# Fitting a nanobody to a bacterial thioesterase-like protein

The surface covered by this nanobody ran from a helical face, where hydrophobic side chains mingled with charged ones, across neighbouring strands to a positively charged tail. It belonged to a bacterial fluoroacetyl-CoA-specific thioesterase-like domain-containing protein.

Target sequence: MSTNDLKPGLKAEIVTTVDDRLVVKHMGGDGVLSTPNMIGLMERAGIEAVQSHLPEGHTTVGFEVHVKHFGATPKGKKVTVRAELLEVDGRKLRFKVEAHDEDKKVGEGTHRRAIIAIQRKE

The binder was a nanobody (VHH) of 117 residues, starting from this sequence: EVQLVESGGGLVQPGGSLTLSCAASGFPVSSNLMAWYRQAPGKKRELVAFIAGFDFTNYMDSVKGRFTISRDNAKNSVYLQMNSLRAEDTAVYYCAALDIKTLEESWGQGTLVTVSS

Backbone model:
């Protein structure tokens, strides 16, 4: 199995509008981006950053999240989530992750994923 | 207890479309990596598409732009929308689930898609 071109510096960015699927409404009104959904977008950015550099029939699964969510993003505003691969240690990957809305940084931290095979050898 | 049941296969002309469905029971589709595989006669089974966390999707090159994998967590189902079908897409299509914690695999029994004039 080869992890061709899997090197620190690989990155991806997701830009999305905060909609009803992504909000929590504890604060009243139409809601704000929930912490679990911000983290989910960060995970997705991690997958996107590396997927094309994995061997056929492989992907990654997350196993560690160390993030802070310190800004609120109202429904209807855009959020930009970025992941950058920092380290490759065998099949384990470590990412820097960040989230910004149109006005400010709203979250950041690190995330770890493991490479797994999803195509069985028959 | 764990079951995957595919449906929606059939005979279709080249250029046509089909939607395959995979109904899951015994586990939530949202907590697994869900995939479609296919196997043509005399060939090895190949991964066609998968859907992972937060709707990340990936496709084999030959179907990219023509096929779309999706899931409906409320119906506990996964779909494969197949457009612009070609004779080369003829195969038995299998739904599969991978439990990302245990790496256990579950498979459906398959649904036949035939693309022929």
């Amino acid at each position: 199995m080869s992890t061709n071109d899997l090197k620190p510096g690989l990155k991806a960015e997701i830009v999305t509008t905060v909609d009803d699927r992504l909000v929590v409404k504890h604060m009243g009104g139409d809601g704000v981006l929930s912490t679990p959904n911000m983290i989910g977008l960060m995970e997705r950015a991690g997958i996107e950053a590396v997927q094309s550099h994995l061997p056929e029939g492989h992907t990654t699964v997350g196993f560690e999240v160390h993030v802070k969510h310190f800004g609120a993003t109202p429904k209807g505003k855009k959020v930009t989530v970025r992941a950058e691969l920092l380290e490759v240690d065998g099949r384990k990957l470590r990412f820097k992750v960040e989230a910004h809305d149109e006005d400010k940084k709203v979250g950041e931290g690190t995330h770890r994923r493991a490479i797994i095979a999803i195509q069985r050898k028959e | 207890e764990v079951q995957l049941v595919e449906s929606g296969g059939g005979l279709v002309q080249p250029g046509g479309s089909l939607t395959l469905s995979c109904a899951a029971s015994g586990f939530p589709v949202s907590s697994n990596l869900m995939a479609w595989y296919r196997q043509a006669p005399g060939k090895k089974r190949e991964l066609v598409a998968f859907i992972a966390g937060f709707d990340f999707t990936n496709y084999m090159d030959s179907v990219k732009g023509r096929f779309t994998i999706s899931r409906d967590n409320a119906k506990n189902s996964v779909y494969l929308q197949m457009n612009s079908l070609r004779a080369e897409d003829t195969a038995v299509y299998y739904c599969a689930a991978l439990d990302i914690k245990t790496l256990e695999e579950s498979w459906g029994q398959g649904t036949l898609v035939t693309v022929s004039s």

All structures and outcomes were computed rather than measured, with each mutation judged by how a model scored the interface. Residues are numbered sequentially along each chain, without an antibody numbering scheme.

At the start, the nanobody's CDR2 loop lay against the helical face, while CDR1, CDR3 and several framework residues met the strands and tail. Each trial was made on the best design so far, called the working design, and compared with it.

## Trial 1: F54I

The CDR2 mutation F54I scored far above the starting sequence and was kept. Phe54 had rested against the target's Asn37, Gly40 and Arg44, with a backbone hydrogen bond to Arg44. Isoleucine preserved that bond but traded packing against Arg44 for Leu41, and the binder's Asp55 gained a salt bridge to the target's Arg21. A glycine leaves a shallow hollow on a helix, and a compact, branched side chain may have filled this one better than a flat ring.

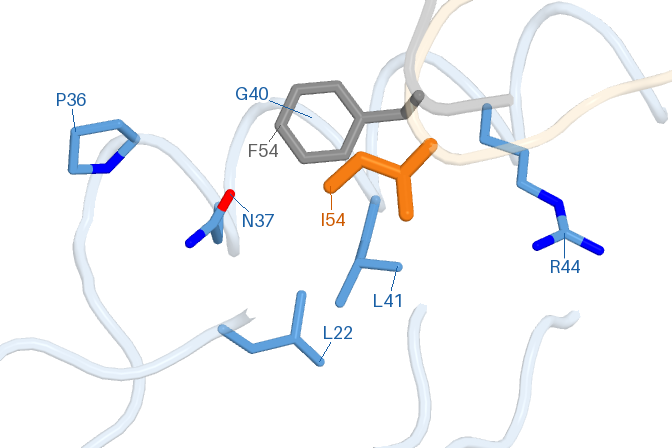
F54I beside the target's Asn37, Gly40, Leu41 and Arg44, with the old side chain gray, the new one orange and target residues blue. Dashes in these pictures mark polar contacts in a single prediction; the text counts only contacts that most of the models share.

## Trial 2: F56A/L98D

Combining F56A in CDR2 with L98D in CDR3 was predicted to be very harmful. Phe56 had covered the target's Ile47, Glu48 and Gln51, while Leu98 only grazed its Ile116 and Ile118. The variant could not be placed reliably, so its contacts were unknown. Either losing the ring or putting a charge near hydrophobic side chains could have been responsible.

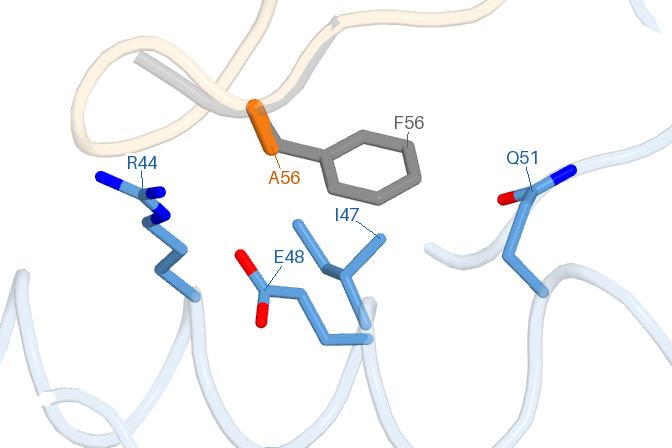
F56A overlaid on the earlier pose, with the target's Arg44, Ile47, Glu48 and Gln51.

## Trial 3: I100E

With I100E in CDR3, the nanobody was predicted to bind more tightly, and the mutation joined the working design. Both isoleucine and glutamate lay against the target's Val61, so the contacts did not explain the gain. One possibility is that glutamate's methylene groups maintained the packing while its charged tip suited the surroundings better.

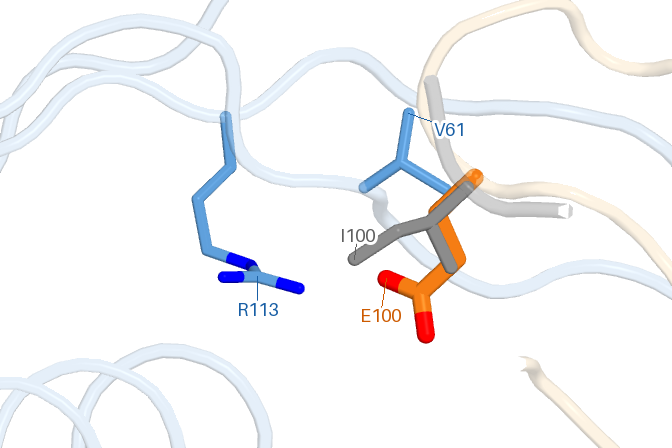
I100E with the target's Val61 and Arg113.

## Trial 4: L103Y

L103Y, also in CDR3, was inferior by the score and was dropped. Leu103 had made a hydrophobic contact with the target's Ile116, whereas tyrosine leaned on Val61 instead. The binder's Phe50 also picked up the target's Gln51. The longer, rigid tyrosine may have been unable to reproduce the fit between leucine and isoleucine.

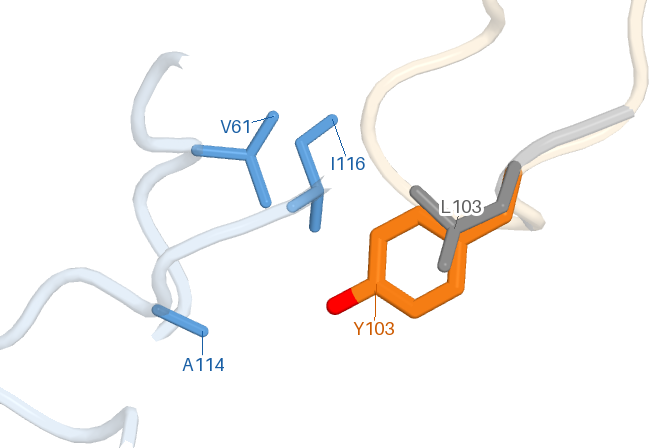
L103Y among the target's Val61, Ala114 and Ile116.

## Trial 5: F50H/F56Y

The CDR2 pair F50H/F56Y scored far below the working design. Phe50 had spanned the target's Thr59 and Ile118, but the smaller, more polar histidine reached only Ile118. Tyr56 retained the old ring's contacts with the target's Ile47, Glu48 and Gln51 and added Arg44. Thinner packing at position 50 was a plausible cause, although neither mutation was tested alone.

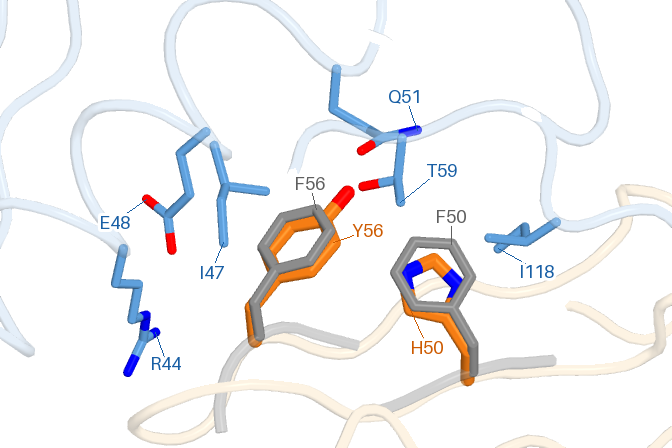
F50H/F56Y with the target's Arg44, Ile47, Glu48, Gln51, Thr59 and Ile118.

## Trial 6: F50Y/F56W

Enlarging both rings with F50Y/F56W was expected to hurt badly. Tyr50 still touched the target's Thr59 and Ile118 and added hydrogen bonds to Gln51 and Thr59, while Trp56 covered the same helical residues as phenylalanine. Elsewhere, the binder's Asn58 lost the target's Gln51, and framework Trp107 reached the target's Arg120. These contacts did not account for so large a drop, though the bulkier rings may have crowded each other around Gln51.

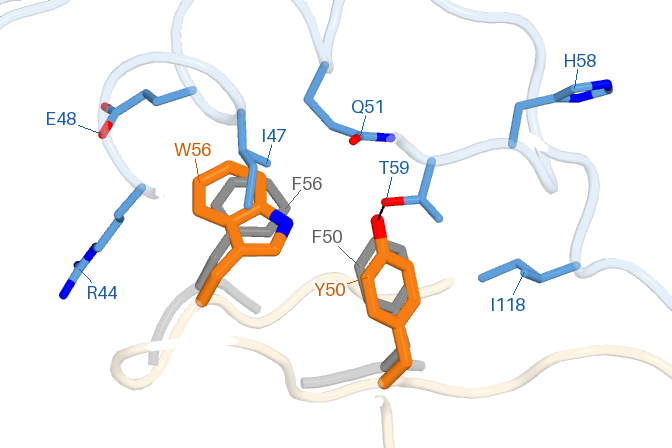
F50Y/F56W with the target's Ile47, Glu48, Gln51, Thr59 and Ile118.

## Trial 7: F50A

On its own, F50A gave a nanobody predicted to bind far more weakly. No dependable arrangement of the complex emerged. Alanine's methyl group could hardly span the target's Thr59 and Ile118 as phenylalanine had, which suggested that the ring was an important anchor.

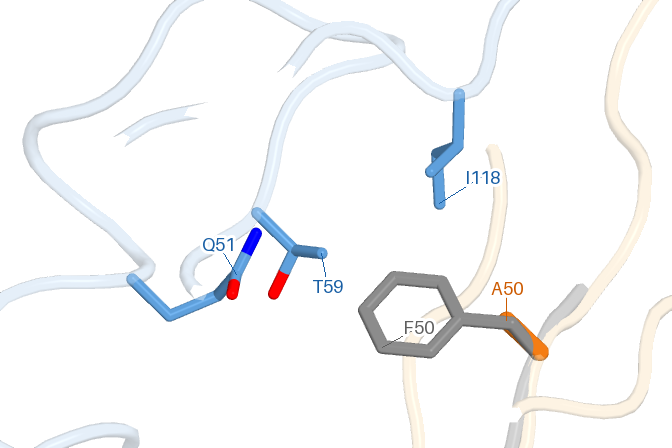
F50A overlaid on the earlier pose, near the target's Gln51, Thr59 and Ile118.

## Trial 8: F56P

F56P was far inferior by the score, and the working design again stayed unchanged. The model could not settle on where this variant sat. Proline removed the aromatic face that had covered the target's Ile47, Glu48 and Gln51, and its constrained backbone may also have distorted CDR2.

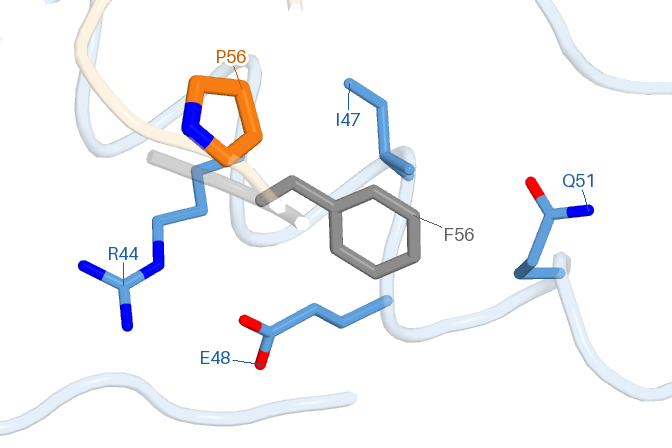
F56P beside the target's Arg44, Ile47, Glu48 and Gln51.

## Trial 9: N32R/A52Q

N32R/A52Q was predicted to be helpful, and both mutations were carried forward. Position 32 in CDR1 made no lasting contact as either asparagine or arginine. Ala52 in CDR2 had made none either, but glutamine reached the target's Ile47 and hydrogen bonded to Thr59 and the backbone of Thr60. The binder's Trp107 also settled against the target's Arg120.

An amide can both donate and accept hydrogen bonds, making it a natural partner for a threonine and exposed strand backbone. That offered a reasonable explanation, but a contribution from Arg32 could not be excluded.

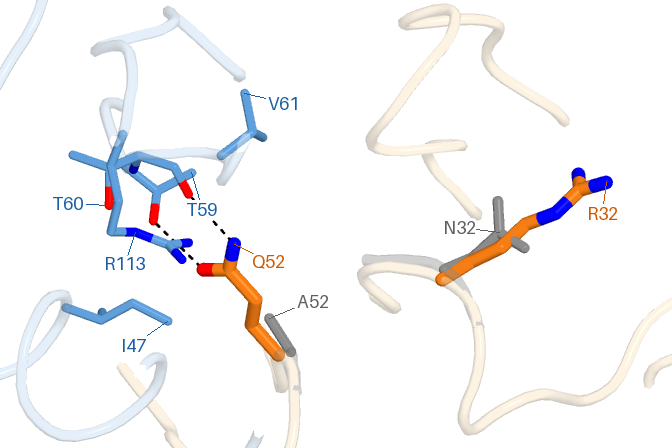
N32R/A52Q with the target's Ile47, Thr59, Thr60, Val61 and Arg113.

## Trial 10: I54M/E105S

The I54M/E105S variant scored below the updated working design. Methionine kept isoleucine's contacts with the target's Gly40 and Leu41 and the backbone bond to Arg44. It also touched Asn37, which Ile54 by then no longer did. In CDR3, Glu105 had only brushed the target's Arg120, and serine had no consistent partner. Methionine's flexibility or the loss of a negative charge near the basic tail might have been the cost.

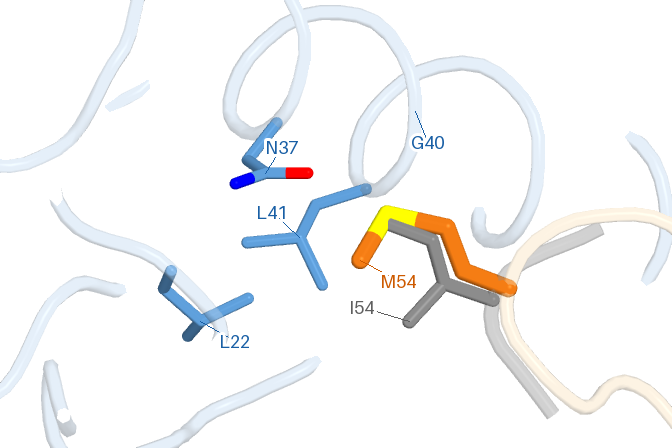
I54M beside the target's Leu22, Asn37, Gly40 and Leu41.

## Trial 11: E105D

E105D was predicted to be harmless but no improvement, so glutamate stayed. The shorter aspartate turned a glancing contact with the target's Arg120 into a salt bridge. Surface salt bridges often yield little because both charges are already well solvated by water, which may have been the case here.

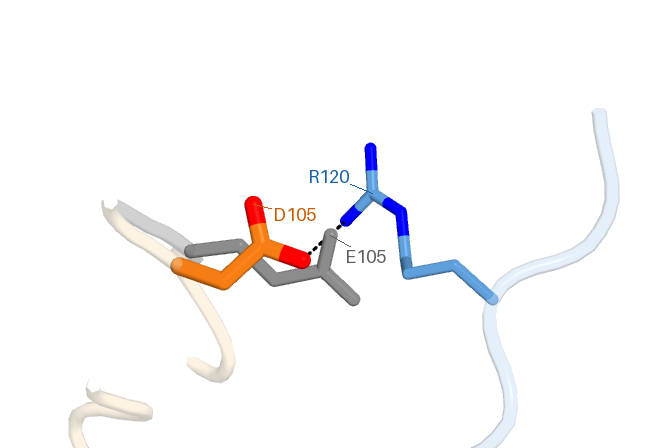
E105D and the target's Arg120.

## Trial 12: F50Y

Tried alone, F50Y scored about level with the working design and was not adopted. The ring still lay across the target's Thr59 and Ile118, and tyrosine added a hydrogen bond to Gln51. Possibly offsetting this, the binder's Leu33 and Asn58 lost their respective contacts with Ile118 and Gln51. The result cast suspicion on Trp56, or the pairing of larger rings, in trial 6, although the working design had changed since then.

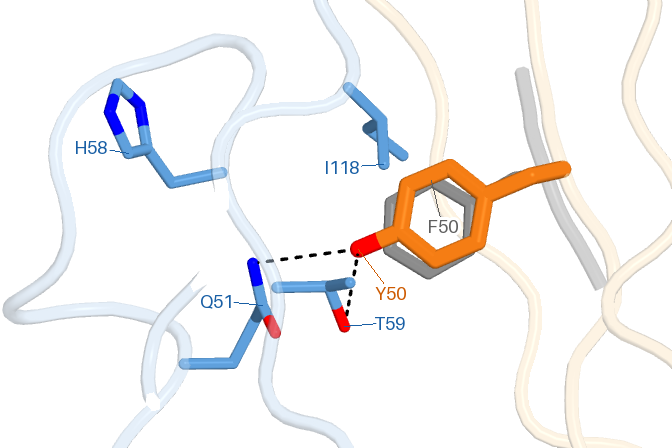
F50Y with the target's Gln51, His58, Thr59 and Ile118.

## Trial 13: D55N

Removing a CDR2 charge with D55N left the score essentially unchanged, and aspartate was retained. Both side chains only skimmed the target's Arg21 and Arg44, while framework Lys44 of the binder gained a contact with the target's Glu122. The Asp55 salt bridge from trial 1 had already faded, so the charge probably had little to contribute.

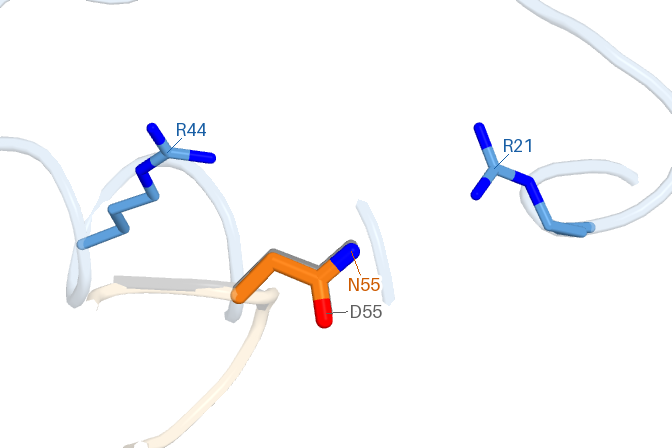
D55N near the target's Arg21 and Arg44.

## Trial 14: E100L

Much weaker binding was predicted for E100L. Glutamate had rested on the target's Val61, whereas leucine met Phe63 instead. Both hydrophobic residues seen at this CDR3 position, isoleucine and leucine, had now scored below glutamate. This suggested a preference for a polar or acidic tip, despite the nonpolar neighbour.

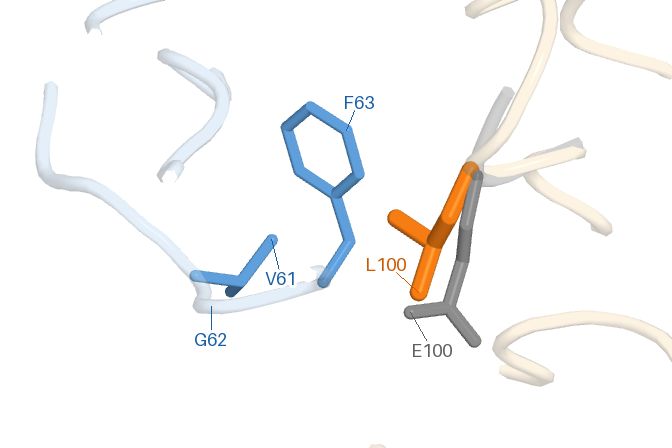
E100L with the earlier binder overlaid on the new pose, beside the target's Val61, Gly62 and Phe63.

## Trial 15: Q52R/I54V

Together, the CDR2 mutations Q52R/I54V were expected to hurt severely. Arginine reproduced glutamine's contacts with the target's Ile47, Thr59 and Thr60, but brought a positive charge close to its Arg113. Valine kept the same partners as isoleucine. Elsewhere, the binder's Phe56 gained the target's Arg44, while binder residues Leu33 and Trp107 lost touch with the tail. Charge repulsion was a likely contributor, though its effect could not be separated from that of the smaller valine.

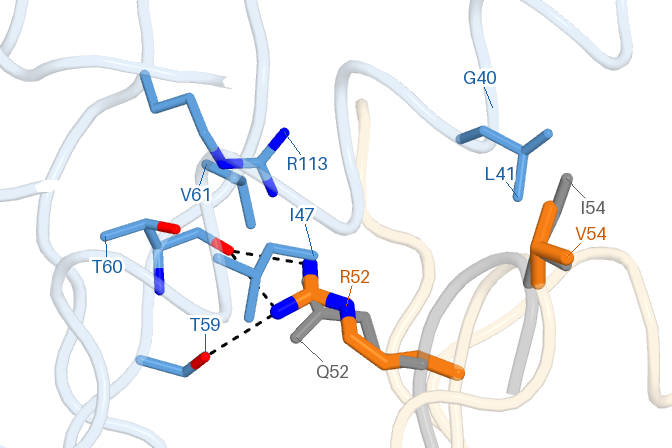
Q52R/I54V with the target's Gly40, Leu41, Ile47, Thr59, Thr60 and Arg113.

## Trial 16: L33I

L33I in CDR1 was predicted to be neutral and was left out. Leucine had sat against the target's Ile118, while isoleucine made only faint contact with Thr59, Val61 and Ile116. The loss may have mattered little because the binder's Leu47 and Phe50 also covered Ile118.

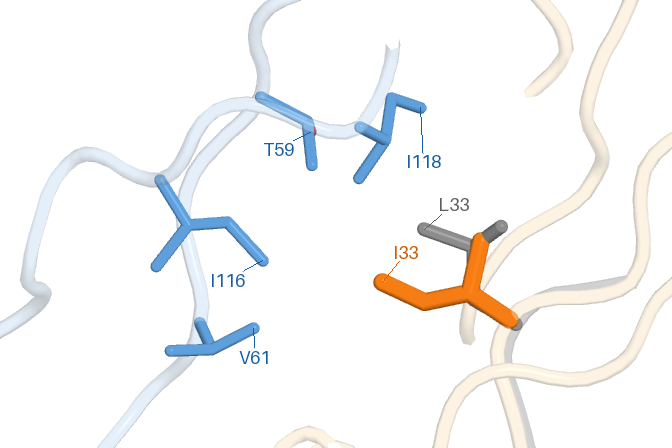
L33I among the target's Thr59, Val61, Ile116 and Ile118.

## The final design: N32R/A52Q/F54I/I100E

The best design overall was the one from trial 9, which carried N32R/A52Q/F54I/I100E. It was far superior to the start by the score, and its interface was modelled with confidence.

Final sequence: EVQLVESGGGLVQPGGSLTLSCAASGFPVSSRLMAWYRQAPGKKRELVAFIQGIDFTNYMDSVKGRFTISRDNAKNSVYLQMNSLRAEDTAVYYCAALDEKTLEESWGQGTLVTVSS

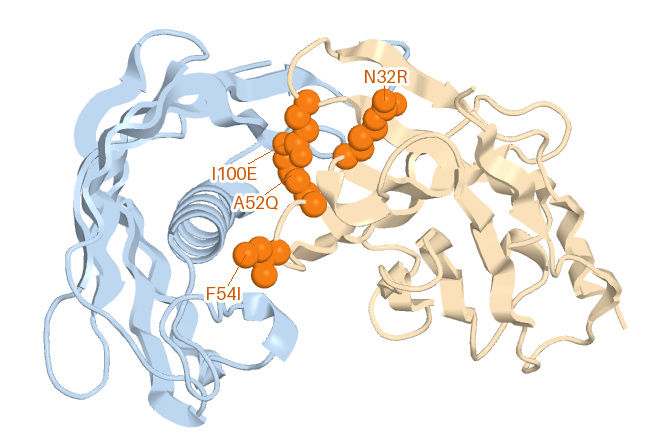
The whole final complex, with the target pale blue, the binder pale orange and side chains that differ from the start as orange spheres.

## What this target wants from a binder

The predictions favored an interface centred on CDR2. Binder position 50 did best with phenylalanine or tyrosine across the target's Thr59 and Ile118. Phenylalanine suited position 56, over the target's Ile47, Glu48 and Gln51. Every variant that replaced it fared far worse, although only proline was tested alone. Isoleucine was preferred at 54, against the target's Gly40 and Leu41, and glutamine at 52, introduced alongside Arg32, supplied hydrogen bonds to the strand at Thr59 and Thr60.

In CDR3, the predictions favored glutamate at 100 beside the target's Val61 and leucine at 103 against its Ile116. The framework residues Tyr37, Leu47 and Trp107 held the target's tail in the model but were never varied. Binder positions 33, 55 and 105 accepted conservative mutations without benefit.

The scores argued against shrinking the ring at binder position 50, enlarging the rings at 50 and 56 together, or placing an aliphatic residue at 100 or tyrosine at 103. More tentatively, they discouraged a positive charge near the target's Arg113. An extra hydrogen bond or salt bridge was not in itself enough to improve predicted binding.